Notes on a Designed Minibinder for a Chytrid Phosphatase

The target is a protein-serine/threonine phosphatase from the chytrid fungus *Batrachochytrium dendrobatidis*, possibly one domain of it. The structures and outcomes here are all computed; nobody has measured whether any of these designs binds.

Target sequence: MHRVRDLHDGRKVVLTERVHEFLDWAQKYYEISVCSLGDQPYVDMVVNVLDPSRTVIRGIAYSARNEYMYISQSWSSRRPPKDLLSLFPYCAEREPGLPTIDPIIIDDNVSMWPADQQDNIIVVRENTQSKVWNVSLFPVVQQALSYVHESYFRQLDAWGASEKSQRGAPPTATGCYKEYLRRELSFKIASAPTGIVSDGPTGSVVAMPEAIATVSS

Starting design: MAVDLERMRDKDIVELVKKILKEHGLDHYVKNAKWRIRIFRRRVPDRLRIYAAVILQTERPDGKVVILKVLLRFDEDGNVVKVKIREYEIDEEE

A model of the two together, with the target as the first chain:
Amino acid sequence: MHRVRDLHDGRKVVLTERVHEFLDWAQKYYEISVCSLGDQPYVDMVVNVLDPSRTVIRGIAYSARNEYMYISQSWSSRRPPKDLLSLFPYCAEREPGLPTIDPIIIDDNVSMWPADQQDNIIVVRENTQSKVWNVSLFPVVQQALSYVHESYFRQLDAWGASEKSQRGAPPTATGCYKEYLRRELSFKIASAPTGIVSDGPTGSVVAMPEAIATVSS
Amino acid sequence: MAVDLERMRDKDIVELVKKILKEHGLDHYVKNAKWRIRIFRRRVPDRLRIYAAVILQTERPDGKVVILKVLLRFDEDGNVVKVKIREYEIDEEE
Repeated sequence: MHRVRDLHDGRKVVLTERVHEFLDWAQKYYEISVCSLGDQPYVDMVVNVLDPSRTVIRGIAYSARNEYMYISQSWSSRRPPKDLLSLFPYCAEREPGLPTIDPIIIDDNVSMWPADQQDNIIVVRENTQSKVWNVSLFPVVQQALSYVHESYFRQLDAWGASEKSQRGAPPTATGCYKEYLRRELSFKIASAPTGIVSDGPTGSVVAMPEAIATVSS
Repeated sequence: MAVDLERMRDKDIVELVKKILKEHGLDHYVKNAKWRIRIFRRRVPDRLRIYAAVILQTERPDGKVVILKVLLRFDEDGNVVKVKIREYEIDEEE
């Protein structure tokens, strides 16, 4: 069901039919953050539309424009690059004896992220020319995120159970996503990065895998 | 140079970053720079890690803006043990 919502600045936002279903699923497995090229009031308004109780988007709702200070109004159309380090500064670290924090990015625009973070991206492609199939992007993304979550924690448990003197590098979410892509290449052609920029800033979903409490029964 | 982790002041971080930038040949970005400092804490299995994410913004006479992003990690004594620096230019008149 498409819903049109008014923002404070008079713009309208069209919510995709399944965005709430996707977010309700994803929050069970991932801590969800948002990074956008819009200003912080815009990001806050959109998050409030998507998740007014802030029970689903529990991470950081961050505007990349917060990286700029004292920008004149003539600058309001300029777009800073997105950067995982602005949300999670510890993502810069790789240490053999510690689990690695490595979020997954969901974005249709790869080039807006630093080159050393582009491997973290599940690229979502908007194909506005294909009307033959009612293909929702969310099931495809959900399949990848489900694989990454299961594989990551399985590998992390095995890594943690091994002898410290014999441990290799810990698993990463990006490594699990590359593993997923290799399996998918066995069955079909890998997707190329493609972005279609519409009017207004487009937000990126940044998902941090979370351990799920096991119910004993 | 060590900082007091319990009373970490922005002034202390500014002086530390100035020294680090000078060591990297980047101290020309300090003049008339605007600063933003954020402190992050992360619990790892056997300790608490503390980070400072520092942004310097300066404007050139030609209208270009330069952003310098400095990430610092501190040890338990307040010494810097990791530094990452990223630099980029943003043209005001695009």

The starting design is a 94-residue minibinder that lays a four-stranded sheet against the target, and its modelled contacts all come from those strands. Near the middle, the binder's Phe40 rests on the target's Pro89, while Lys69 pairs with Glu67 and Asp83 and hydrogen-bonds to Ser86. Toward one side, Arg47, Arg49, Arg73 and Lys82 face the acidic residues Glu93 and Glu95. Elsewhere, Lys34, Arg36, Ile55 and Gln57 meet Met69, and Arg86 pairs with Asp83 and Asp116. Each variant below is compared with the parent, the best design so far.

1. The first variant is R42K/A53L/Y88F, on strands 1, 2 and 4. In the parent, Arg42 packs against the target's Tyr90 and Ile101, Ala53 has no steady contact, and Tyr88 lies on Pro81. Together the substitutions are expected to help, and the variant becomes the parent. Lys42 keeps Tyr90 but not Ile101, Leu53 now meets Leu85 and Ser86, and Phe88 stays on Pro81. The unchanged Lys84 loses Leu85 and its salt bridge with Asp116. The added apolar contact at 53 may contribute, but the three changes cannot be separated.

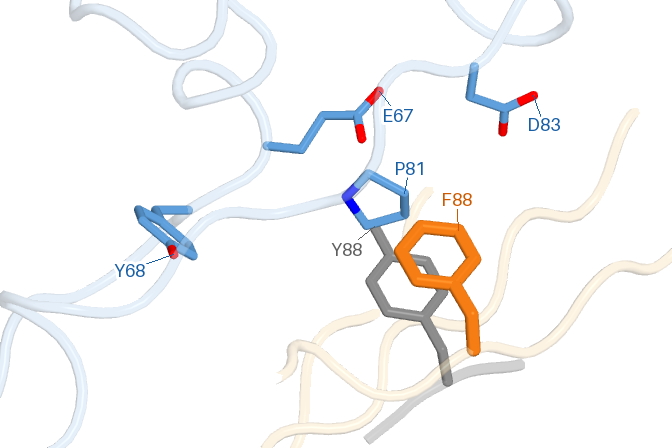
Close-up of Y88F, with the old side chain in gray, the new one in orange and the target's Glu67, Tyr68, Pro81 and Asp83 in blue. Dashes in these pictures mark polar contacts in a single prediction; a bond that most other predictions lack is treated as absent in the text.

2. Next comes F40W, a single substitution on strand 1, where Phe40 packs on the target's Pro89. Predicted affinity is lower, and the parent stays. Trp40 still packs on Pro89, but the binder's Gln57 loses its contact with Tyr68. Perhaps the bulkier ring fits less well here, though the contacts show no clear cause.

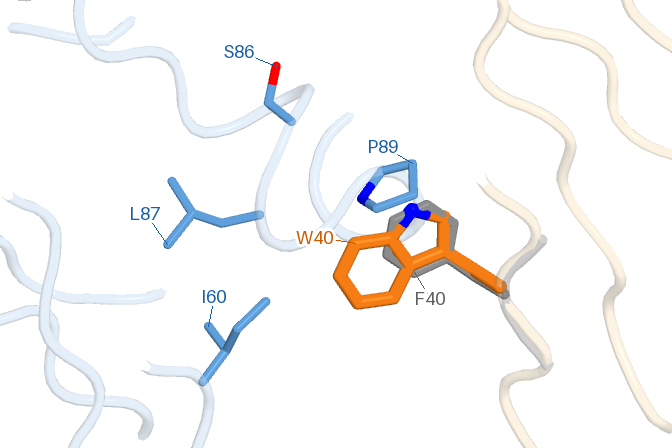
Close-up of F40W beside the target's Ile60, Ser86, Leu87 and Pro89.

3. Y51K/I55Y/K84Y changes two residues on strand 2 and one on strand 4. Tyr51 packs on the target's Tyr90 and Glu93 and hydrogen-bonds to Glu93; Ile55 packs on Glu67 and Met69; Lys84 only grazes Ala92. This variant is expected to hurt, so the parent is kept. Lys51 gains a salt bridge with Glu93 and still touches Tyr90. Tyr55 hydrogen-bonds to Glu67 and Ser86 but leaves Met69, Tyr84 finds no steady partner, and Lys69 loses Leu85. New polar contacts apparently do not make up for the losses, and no single substitution can be blamed.

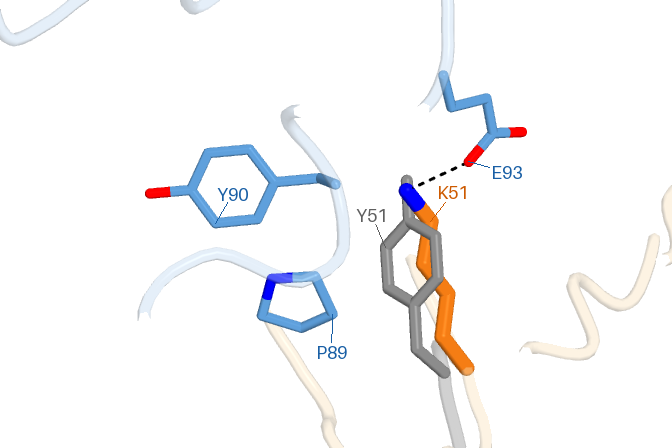
Close-up of Y51K with the target's Pro89, Tyr90 and Glu93.

4. K84I tests position 84 alone. Lys84, on strand 4, has only a marginal contact with the target's Ala92. Predicted affinity is higher, and K84I joins the parent. Ile84 now packs properly on Ala92. An apolar side chain probably suits this small apolar neighbor better than a charged one.

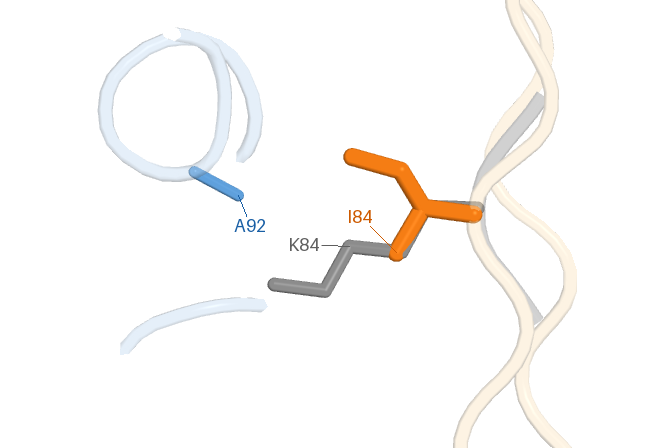
Close-up of K84I and the target's Ala92.

5. A33V/R49Y/K82I combines a loop residue with one each on strands 2 and 4. Ala33 has no steady contact, Arg49 forms salt bridges with the target's Glu93 and Glu95, and Lys82 just reaches Glu93. The combination is predicted to bind less well, and the parent stands. Val33 still touches nothing steadily, Tyr49 keeps only a hydrogen bond to Glu95, and Ile82 packs on Glu93. Removing two positive charges beside an acidic patch is a likely reason, but the variant does not show which loss matters.

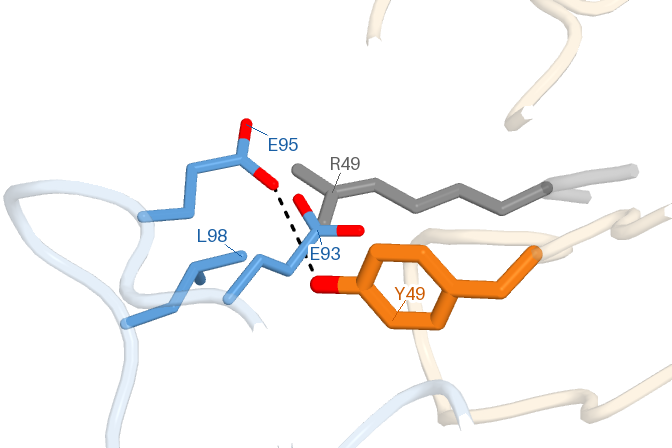
Close-up of R49Y near the target's Glu93, Glu95 and Leu98.

6. R49E/I90F/E93D returns to position 49 and adds two changes near the binder's C-terminus. Arg49 pairs with the target's Glu93 and Glu95; Ile90 packs on Tyr68, Arg78, Arg79 and Pro80; the binder's Glu93 shares a backbone-to-backbone hydrogen bond with Ser77. The set is expected to hurt, and the parent remains. Glu49 has only a faint contact with Arg94, Phe90 shifts to Pro80 and Pro81, and Asp93 hardly meets Arg78. Tyr51 also loses its hydrogen bond to the target's Glu93, and Ile84 loses Ala92. Placing a negative charge near acidic residues is one plausible problem among several.

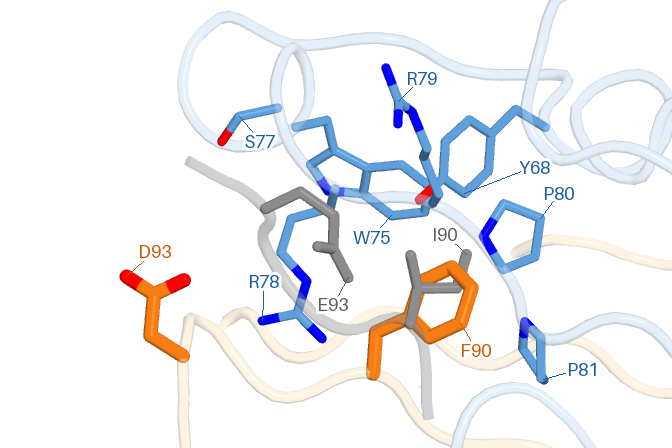
Close-up of I90F and E93D with the target's Tyr68, Trp75, Ser77, Arg78, Arg79, Pro80 and Pro81.

7. K34L/Q57N/R86M spans strands 1, 2 and 4. Lys34 packs on the target's Met69 and Tyr70. Gln57 touches Tyr68, Met69, Tyr70 and Trp75 and hydrogen-bonds to the backbone of Met69. Arg86 pairs with Asp83 and Asp116 and packs on Leu85 and Pro114. Predicted affinity falls, and the parent is unchanged. Leu34 keeps both contacts; Asn57 hydrogen-bonds to the backbone of Glu67 and Met69 but touches fewer side chains; Met86 barely meets Leu85 and Asp116. The lost charge pairs at 86 are the most visible change, though not an isolated one.

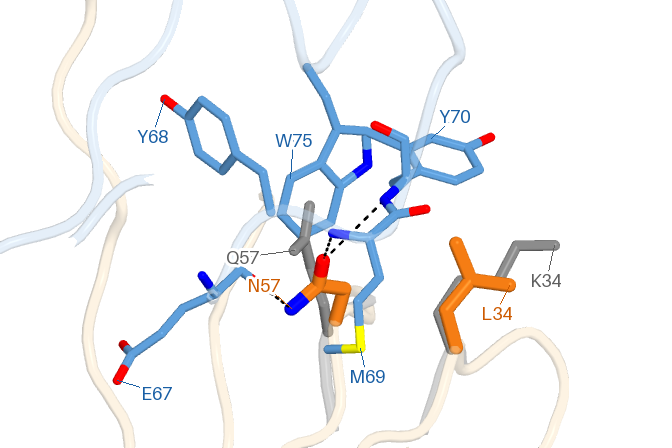
Close-up of Q57N and K34L around the target's Glu67, Tyr68, Met69, Tyr70 and Trp75.

8. L56Q is a single change on strand 2, where Leu56 only brushes the target's Met69. The prediction is about level with the parent, which is kept. Gln56 has the same marginal contact, while Lys34 loses its packing on Met69. A side chain that touches so little probably has little influence.

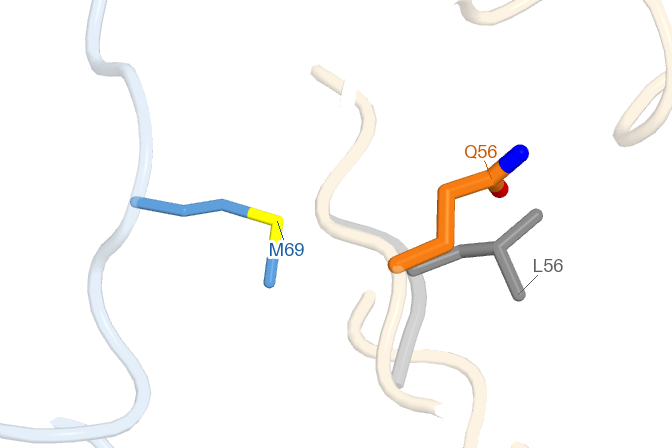
Close-up of L56Q and the target's Met69.

9. G63I puts a large apolar side chain on strand 3 in place of Gly63, which lightly touches the target's Arg78. The substitution makes no clear difference, and the parent stays. Ile63 has no steady contact, although the backbone of the binder's Glu92 now hydrogen-bonds to Arg78. The site seems too peripheral for the added bulk to matter.

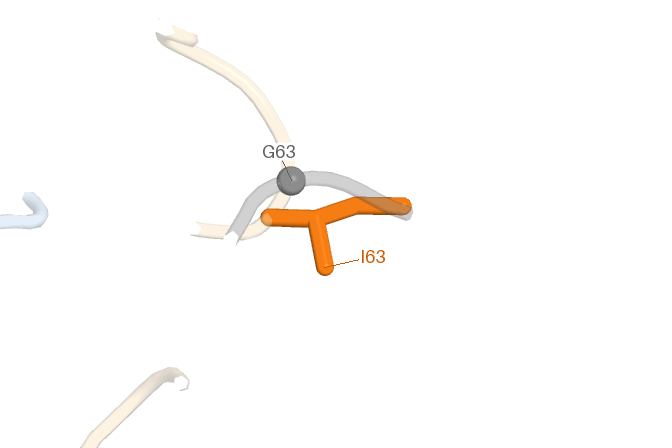
Close-up of G63I, with no target residue close enough to be drawn.

10. K69I changes one residue on strand 3. Lys69 forms salt bridges with the target's Glu67 and Asp83, packs on Leu85 and hydrogen-bonds to Ser86. Predicted affinity is far lower, and the parent is retained. The model no longer places the binder with confidence, so no new contacts can be read. Isoleucine can neither pair with the two acids nor hydrogen-bond to the serine, which likely explains the large drop.

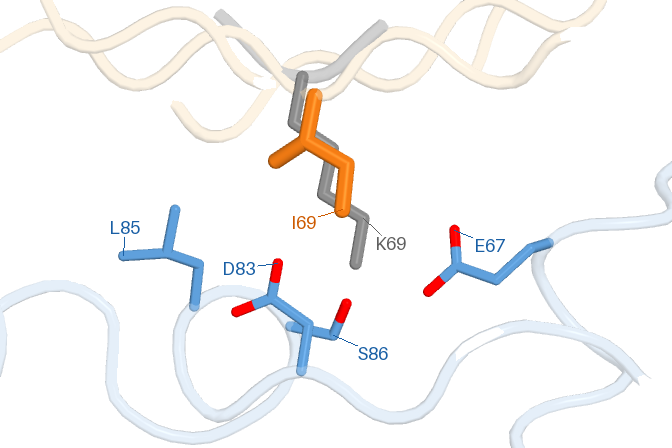
Close-up of K69I with the target's Glu67, Asp83, Leu85 and Ser86.

11. K69N/R86N/E93F changes two charged strand residues and one in the C-terminal loop. Lys69 has the contacts just described, Arg86 pairs with the target's Asp83 and Asp116 and packs on Leu85 and Pro114, and the binder's Glu93 shares a backbone hydrogen bond with Ser77. The variant is expected to hurt badly, and the parent holds. Again the predicted placement is too uncertain to interpret. Asparagine is polar but uncharged, so both sites lose their salt bridges; the separate contributions remain unknown.

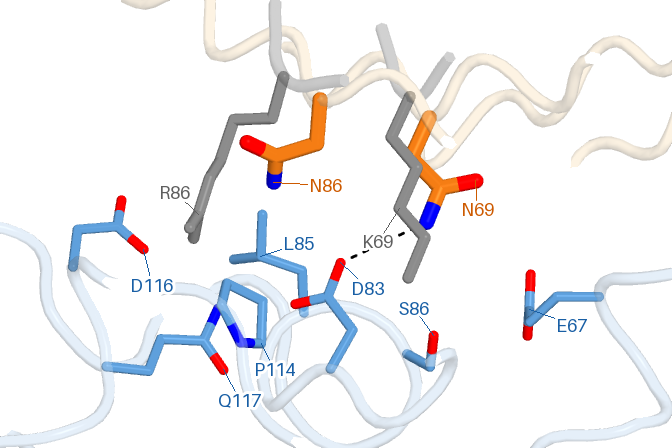
Close-up of K69N and R86N near the target's Glu67, Asp83, Leu85, Ser86, Pro114, Asp116 and Gln117.

12. F40H/L56W/K69D involves strands 1, 2 and 3. Phe40 packs on the target's Pro89, Leu56 brushes Met69, and Lys69 joins Glu67, Asp83, Leu85 and Ser86. Predicted affinity drops sharply, leaving the parent in place. His40 stays on Pro89 and Trp56 touches nothing steadily. Asp69 hydrogen-bonds to Tyr68 but lies close to Asp83, a like charge. The binder's Glu93 gains packing on Ser77, while Arg38 loses its hydrogen bond to Tyr62 and Gln57 its bond to the backbone of Met69. Charge repulsion at 69 is a reasonable suspect, but the substitutions arrive together.

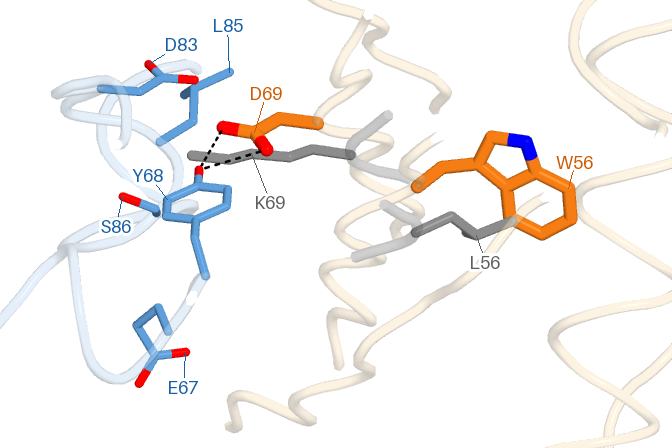
Close-up of K69D and L56W with the target's Glu67, Tyr68, Asp83, Leu85 and Ser86.

13. P45Y changes a loop residue. Pro45 has no steady contact with the target. Predicted affinity is higher, and the variant becomes the parent. Tyr45 packs on Leu98, Pro99 and Ile101 and hydrogen-bonds to the backbone of Pro99. Val44 beside it gains Tyr90, while Val65 loses Trp75. An aromatic side chain with a hydroxyl probably suits this mostly apolar patch, where it can both pack and hydrogen-bond.

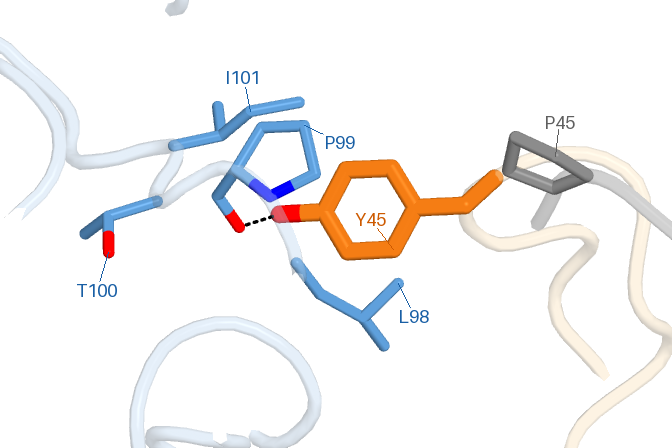
Close-up of P45Y, the old binder laid onto the new pose, with the target's Leu98, Pro99, Thr100 and Ile101.

14. F40R revisits strand 1 with a single charged replacement for Phe40, which packs on the target's Pro89. The substitution is expected to hurt severely, and the parent is kept. Arg40 hydrogen-bonds to the backbone of Ser86 but no longer packs on Pro89. Tyr51 picks up Pro89, yet Arg38 loses its own bond to the backbone of Ser86, Leu53 loses Leu85 and Ile67 loses Glu67. A charged side chain appears to be a poor substitute for an aromatic one here.

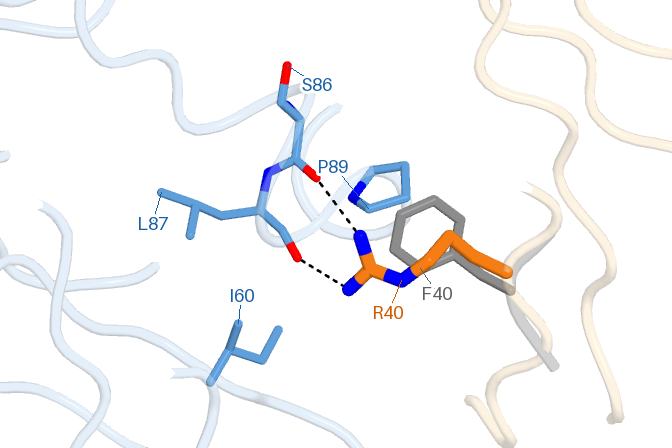
Close-up of F40R beside the target's Ile60, Ser86, Leu87 and Pro89.

15. R49E/I84M/E92D draws on strands 2 and 4 and the C-terminal loop. Arg49 pairs with the target's Glu93 and Glu95, Ile84 packs on Ala92, and the binder's Glu92 packs on and pairs with Arg78. Predicted affinity is lower, and the parent stays. Glu49 forms a salt bridge with Arg94, Met84 reaches Leu85 as well as Ala92, and Asp92 barely meets Arg78. Tyr51 gains Pro89 and Val65 gains Trp75, but Tyr51 and Arg73 lose their bonds to the target's Glu93, and Arg47 sits near the like-charged Arg94. Reversing the charge at 49 may disturb this patch, though the other changes could contribute.

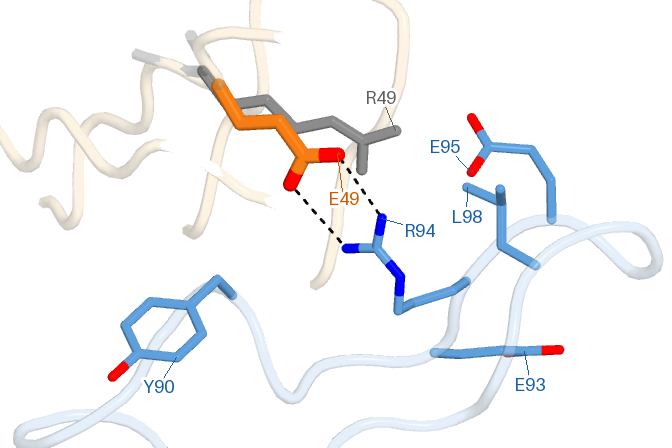
Close-up of R49E with the target's Tyr90, Glu93, Arg94, Glu95 and Leu98.

16. A2V/V44I/Q57N pairs two small apolar changes with a shorter amide. Ala2 has no steady contact, Val44 packs on the target's Tyr90, and Gln57 packs on Tyr68 and Tyr70 and hydrogen-bonds to the backbone of Met69. The result is no clear change, and the parent remains. Val2 still touches nothing steadily and Ile44 keeps Tyr90. Asn57 hydrogen-bonds to the backbone of Glu67, Met69 and Tyr70 and packs on Tyr68, Met69 and Trp75. Elsewhere, Ile67 trades Glu67 for Trp75, Val65 gains Trp75, and the backbone of Ile90 hydrogen-bonds to Arg78. These similar side chains seem able to stand in for one another.

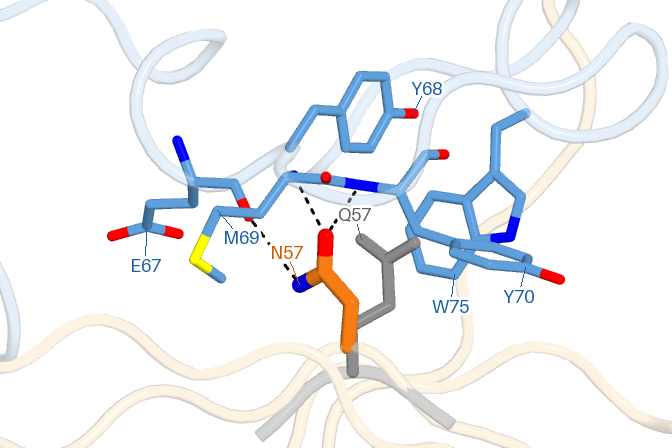
Close-up of Q57N with the target's Glu67, Tyr68, Met69, Tyr70 and Trp75.

The best design is therefore the start plus R42K/A53L/Y88F, K84I and P45Y. It is predicted to be far better than the starting design, with a confidently modelled interface.

Final design: MAVDLERMRDKDIVELVKKILKEHGLDHYVKNAKWRIRIFRKRVYDRLRIYALVILQTERPDGKVVILKVLLRFDEDGNVVKVIIREFEIDEEE

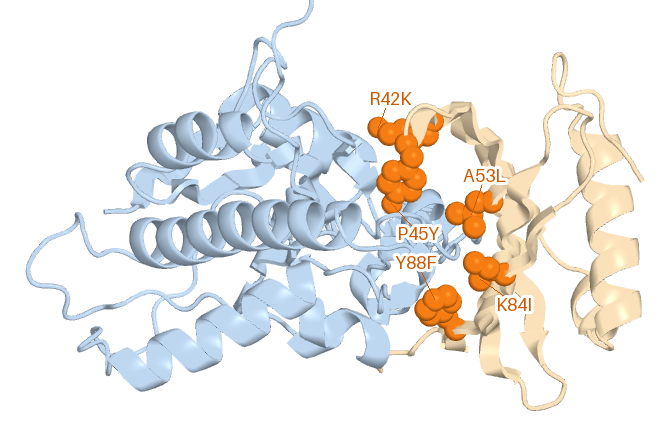
The whole final complex, with the target in pale blue, the binder in pale orange and the side chains that differ from the start as orange spheres.

What does this target want from a binder? The predictions most clearly favor a lysine at 69, facing Glu67, Asp83 and Ser86: isoleucine alone is enough for a large loss, and the variants carrying asparagine or aspartate there also fall far. They favor phenylalanine at 40 against Pro89, with tryptophan worse and arginine much worse; histidine was tried only in company. Isoleucine at 84 beats lysine beside Ala92, while tyrosine and methionine there appear only in weaker combinations. Tyrosine at 45 beats proline by reaching Leu98, Pro99 and Ile101.

Other advice is more tentative. Keeping arginine at 49, facing Glu93 and Glu95, and at 86, facing Asp83 and Asp116, seems prudent, since every variant that replaces either one is predicted to be worse, but always alongside other changes. Leucine at 53 and phenylalanine at 88 belong to a helpful set whose members were never separated. Positions 56 and 63 look tolerant, and glutamine or asparagine may serve at 57. Above all, the predictions advise against giving up positive charge opposite the target's acids, or putting a charged side chain where an aromatic one covers Pro89.